The target is a LuxR-family regulatory protein from Geodermatophilaceae, and the sequence may cover just one domain. Its site spans helices and nearby loops. The binder is an 89-residue helical miniprotein.

Target: MPSPPSTTPTAGVRPRSSLTGRDLEALRHLAAGRSTAAIAAAMSVSTNTVRTRIHRLQSKLDAPARDQVVPRARALGVL

Starting binder: SIKEVLKEYREEMKQLPKDAQDLIVDQLQDIIKKNPGDSREEIRRKQRRFMELVFDEMKNNPEEMEKLLKDPVKFDDFLEEIVKEVLNQ

A model of the two together, with the target as the first chain:
């Protein structure tokens, strides 16, 4: 359930600051424990694109590392 | 099915880093996926409009775009803004 996009983000907390369908798709693959190569194959994109999408998720979720993306998403209620 | 649009922009695309090219290609495919009710002609128009806006911005604001091209995350965010404009979201 997306919230209205007009919410002003708080520094260091941006859980739904325009999480797109592409963000959510990548997030679901991460939650399933898939490797970068498996995600790239599933999404029909290059591994470079997968890394970019994971970094974008890290920025939007304020997750300092890849392995914190899923826990952060669950804590914020977007997963 | 994105090959016609990519052919039209072949020279512009090959000037970009590979990761920027990959992000653009993904957006062209996403336009198809996100608009299943559109005709092939409507999809083509949206894809051409997307490419026009991306490369017009590069032509009009080269210093800013150079910074975005160095940061694939920011470039991906820029492309997302463009696709929102094209899809009227």

The site includes target R22, N48, T49, T52, R53, H55 and R56 in helices, and T20, V45 and S46 in loops. Every structure and outcome here is computed, and none is measured. Each step swaps binder residues in the current lead, initially the starting design, which has no reliable placement on the target.

## Step 1: D30E

What does lengthening an acid in binder helix 2 do? D30 has no contacts that can be assigned yet.

Result: The rank is about unchanged, and the lead stays. The docking remains uncertain.

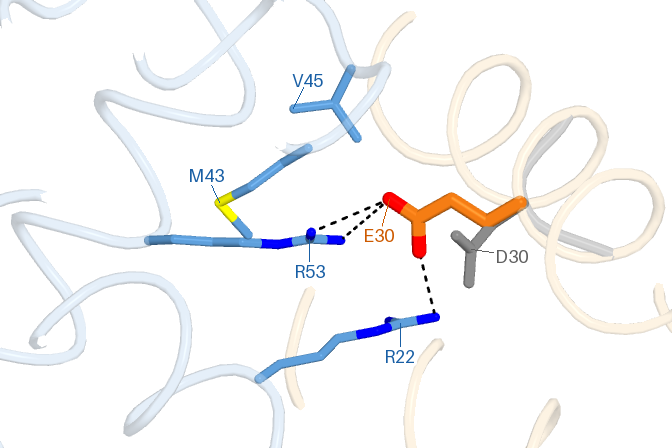
D30E near target R22, M43, V45 and R53, with the old binder laid onto the new pose (old side chain gray, new orange, target residues blue). These views use one predicted model apiece and draw its polar contacts as dashes; only those that persist from model to model count as bonds in the text.

## Step 2: D22S

What if D22, also in helix 2 and without known partners, becomes a small, neutral serine?

Result: Predicted binding is weaker. Neither version docks reliably, so the cause is unclear.

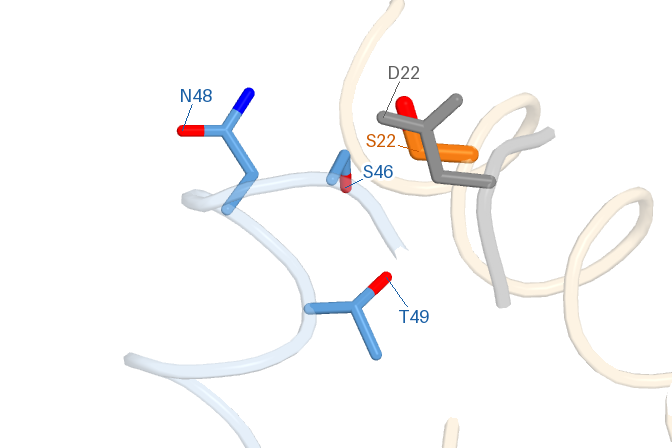
D22S with target S46, N48 and T49.

## Step 3: K34M

How does methionine compare with the helix 2 lysine K34, whose contacts are unknown?

Result: The two rank about level. Removing this charge leaves the placement unresolved.

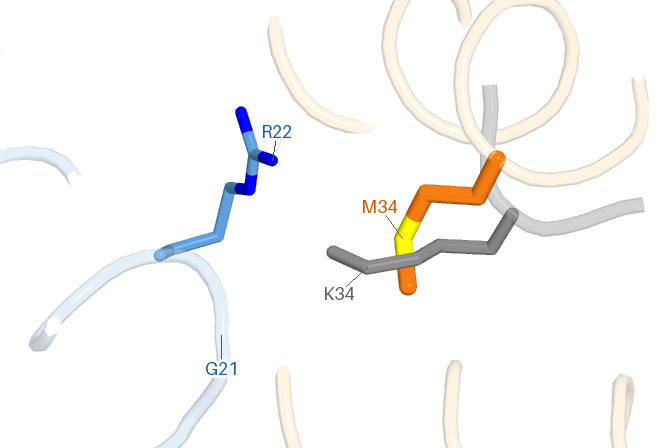
K34M with target G21 and R22.

## Step 4: P72F

P72, in binder helix 5, has no established partner yet. What does an aromatic ring do here?

Result: The variant ranks worse, with no dependable pose to explain why.

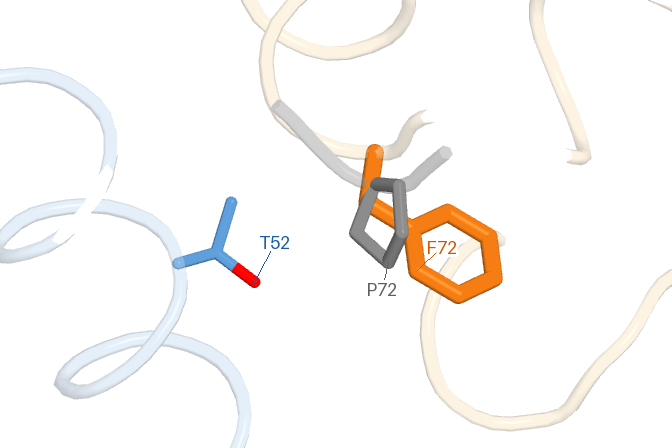
P72F with target T52.

## Step 5: D26E

What happens when D26, another helix 2 acid with undefined contacts, grows by one carbon?

Result: It is predicted to bind worse. The pose stays uncertain, but since the charge is unchanged, length may matter.

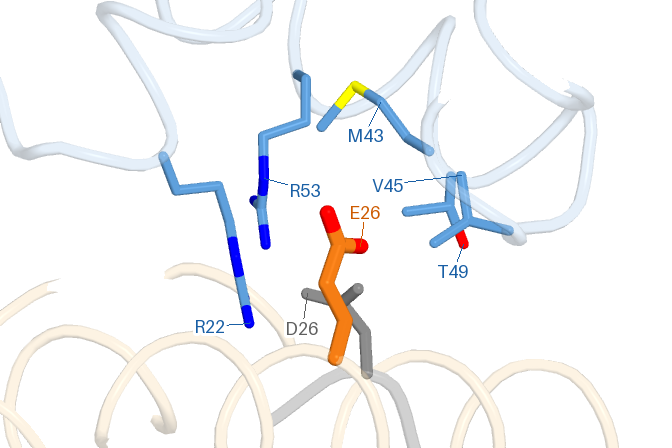
D26E with target R22, M43, V45, T49 and R53.

## Step 6: D30Y

How does tyrosine fare in place of the still unplaced D30?

Result: The design ranks better and becomes the current lead. It now has a credible pose, with Y30 resting against target R22. A ring offers arginine a broad surface that neither aspartate nor glutamate can, which may explain the gain.

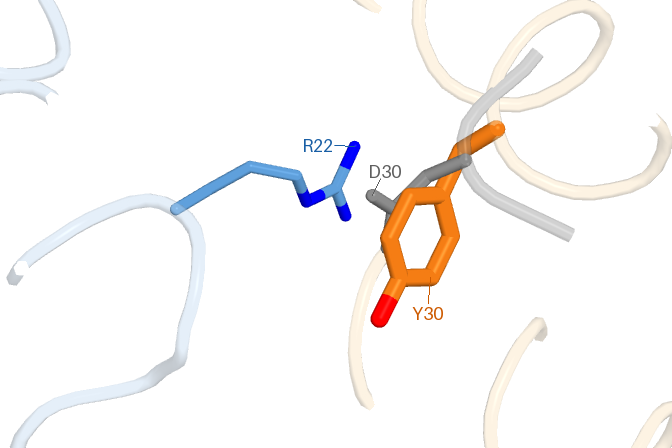
D30Y with target R22.

## Step 7: Q29L + P72Q + D76W + D77Y

Binder Q29, in helix 2, has no lasting target contact. In helix 5, P72 touches target T52, D76 touches T52 and R56 and forms salt bridges with R53 and R56, and D77 pairs with R56. What follows from replacing all four?

Result: Predicted binding is far weaker, and the pose becomes unreliable. Removing two acids that face arginines is a plausible cause, but no single swap can be blamed.

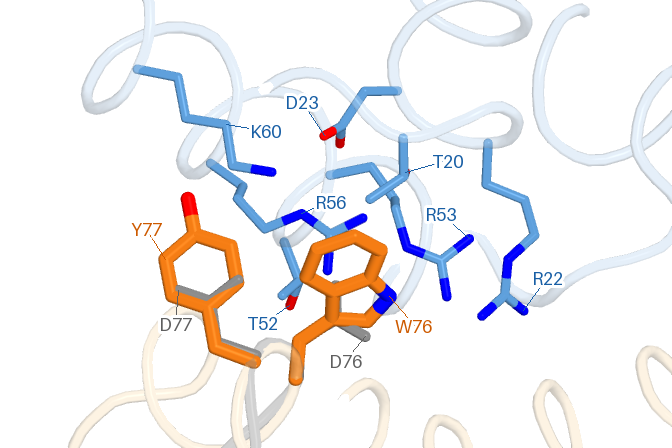
D76W + D77Y laid onto the earlier pose, with target T20, R22, D23, T52, R53, R56 and K60.

## Step 8: P72Y

Binder P72 lies against target T52. What does tyrosine alone do there?

Result: The design ranks far worse and loses its defined placement. Phenylalanine also did worse here, so the spot probably suits compact proline better than a large ring.

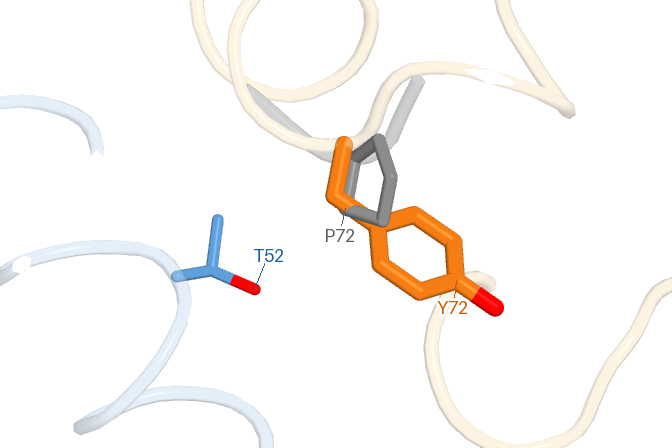
P72Y laid onto the earlier pose, with target T52.

## Step 9: D26F + Q29R + P72N + D76G

Binder D26 forms salt bridges with target R22 and R53, while Q29 has no regular partner. P72 and D76 touch T52, and D76 pairs with R53 and R56. How does this combination fare?

Result: It is predicted to bind far worse, with no trustworthy pose. Losing two acids and adding a positive charge may suit the arginine-rich site poorly, and glycine can loosen a helix. These effects cannot be separated.

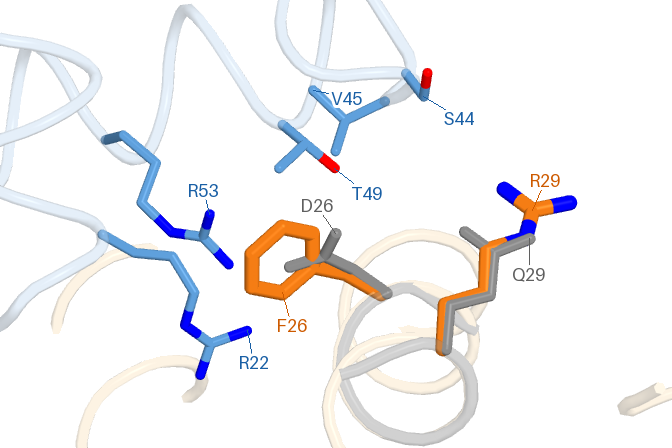
D26F + Q29R laid onto the earlier pose, with target R22, S44, V45, T49 and R53.

## Step 10: E80M

Binder E80, in helix 5, touches target T20 and forms salt bridges with R22 and R56. What does an uncharged methionine change?

Result: The variant ranks worse. M80 lies against R53 and R56, but that packing apparently does not replace the charge pairing.

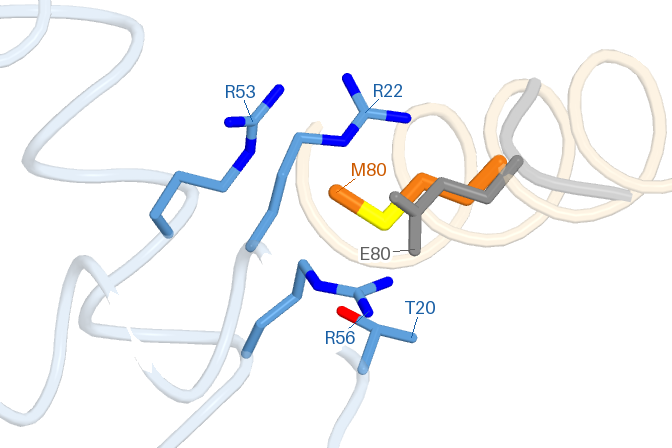
E80M with target T20, R22, R53 and R56.

## Step 11: D22A

Binder D22 touches target S46 and hydrogen-bonds to it. What if it is trimmed to alanine?

Result: Predicted binding weakens, and the docking turns uncertain. Serine also fell short, suggesting that aspartate's reach or charge matters.

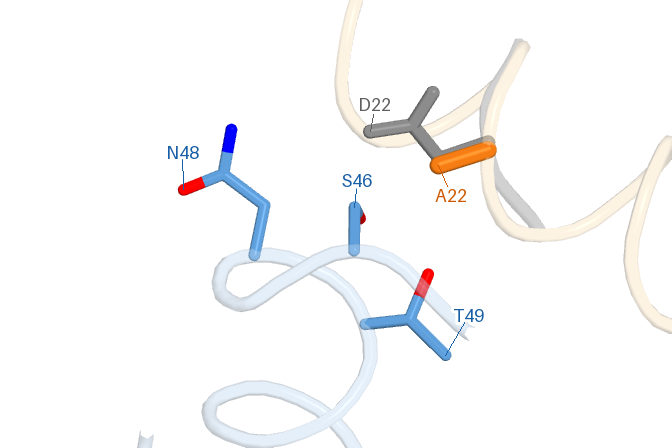
D22A with target S46, N48 and T49.

## Step 12: D19V

Binder D19, in helix 2, only grazes target N48. How does valine compare?

Result: The design is predicted to bind far better and becomes the current lead. V19 sits against N48, and binder D26 gains hydrogen bonds to target S46, including its backbone. A small nonpolar group is easier to bury than an unpaired charge, and may let the helix settle more snugly.

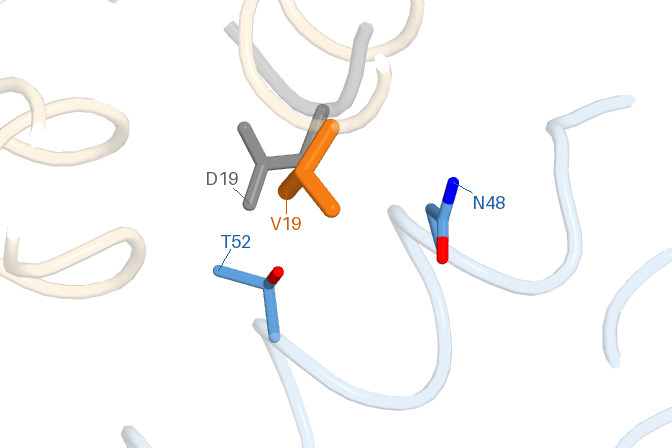
D19V with target N48 and T52.

## Step 13: L23K

Binder L23, in helix 2, rests on target T49 and T52. What does lysine do there?

Result: The rank is far worse. K23 hydrogen-bonds to T52 and the N48 backbone, and binder K33 gains a salt bridge with target E25. However, binder V73 loses its contact with R56, and D76 its salt bridges with R53 and R56. A charge in this packed spot probably shifts the interface at a cost the new bonds cannot cover.

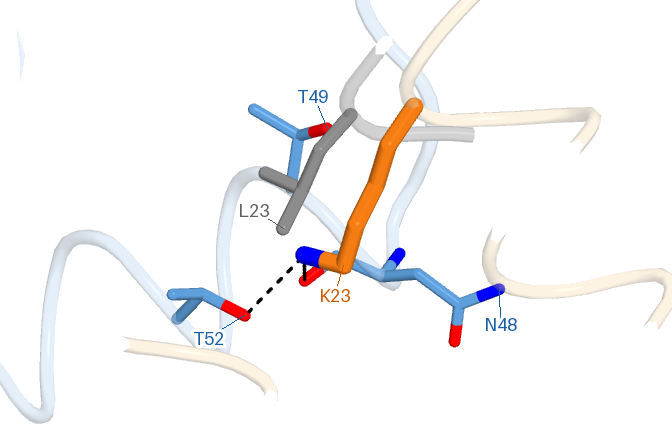
L23K with target N48, T49 and T52.

## Step 14: D22A

In the current lead, binder D22 touches target S46 and N48 and hydrogen-bonds to N48. How does alanine fare in this setting?

Result: Predicted binding is far weaker. A22 only skims S46, N48 and T49, and the loss of both packing and a hydrogen bond is the likely reason.

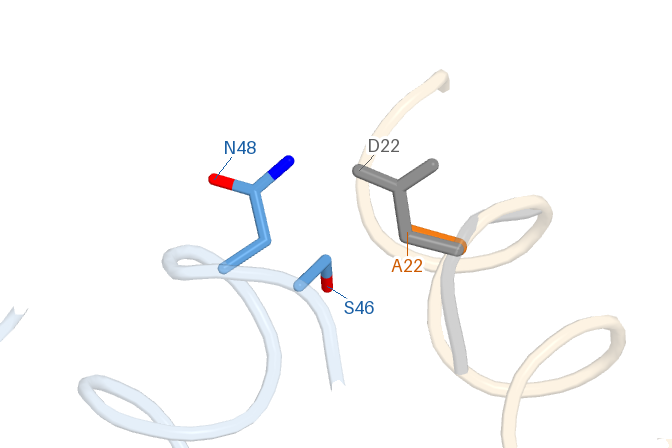
D22A with target S46 and N48.

## Step 15: E80Q

Binder E80 now touches target R22 and forms salt bridges with R22, R53 and R56. What happens with the same shape but no charge?

Result: The design ranks far worse. Q80 still touches R22, but the salt bridges are gone. Together with E80M, this points to negative charge as the key property.

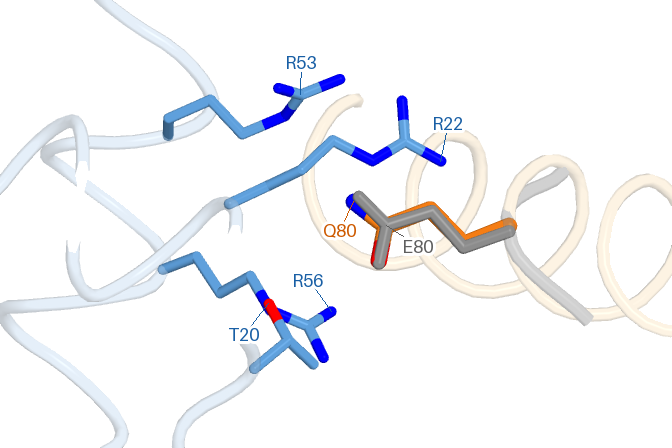
E80Q with target T20, R22, R53 and R56.

## Step 16: D26L

Binder D26 lies against target V45 and hydrogen-bonds to T49 and S46, including the S46 backbone. What does nonpolar leucine do here?

Result: It is predicted to bind far worse and no longer docks reliably. Leucine cannot make those bonds, and glutamate also did worse, so the position seems to need a short acid.

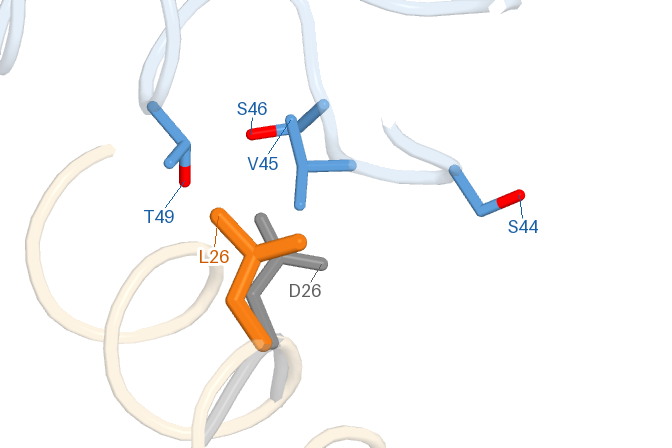
D26L laid onto the earlier pose, with target S44, V45, S46 and T49.

## Step 17: Q27N + R40E + M65K + D76L

Binder Q27, in helix 2, hydrogen-bonds to target R22. R40 in helix 3 and M65 in helix 4 have no lasting target contacts. D76 touches T52 and pairs with R53 and R56. What do these swaps do together?

Result: The design ranks better and becomes the current lead. N27 keeps the bond to R22, while E40 and K65 still lack regular partners. L76 gives up the salt bridges and nestles against T52, R53 and R56. Leucine may suit the carbon stems of these arginines, but no swap can be credited individually.

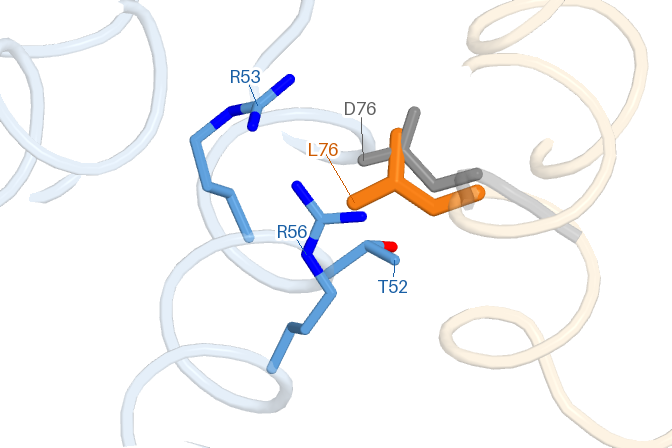
D76L with target T52, R53 and R56.

## What the target wants

The best design carries D19V + Q27N + D30Y + R40E + M65K + D76L. It ranks far better than the start, and its interface is predicted with confidence.

Final binder: SIKEVLKEYREEMKQLPKVAQDLIVDNLQYIIKKNPGDSEEEIRRKQRRFMELVFDEMKNNPEEKEKLLKDPVKFLDFLEEIVKEVLNQ

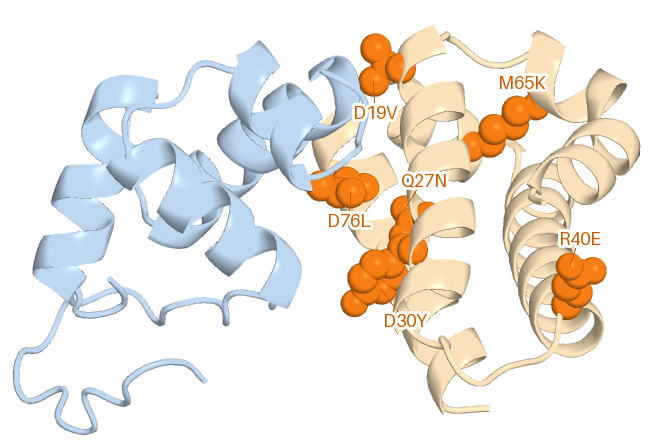
The final complex, with the target pale blue, the binder pale orange and the side chains that differ from the start as orange spheres.

Binder helices 2 and 5 carry the interface. On helix 2, the predictions favor nonpolar V19 against target N48 and L23 against T49 and T52, with aromatic Y30 on R22. They also favor short acids: D22 bonds to N48, and D26 to S46 and T49. Either amide tried at binder position 27 bonds to R22.

On helix 5, the predictions favor compact P72 against target T52 and a negative E80 among R22, R53 and R56. Binder V73 touches H55 and R56, D77 pairs with R56, and L76 fits against T52, R53 and R56, though none of these three positions is tested alone.

The predictions argue against removing the acids at binder positions 22, 26 and 80, lengthening D26, putting lysine at 23 or placing a large aromatic ring at 72.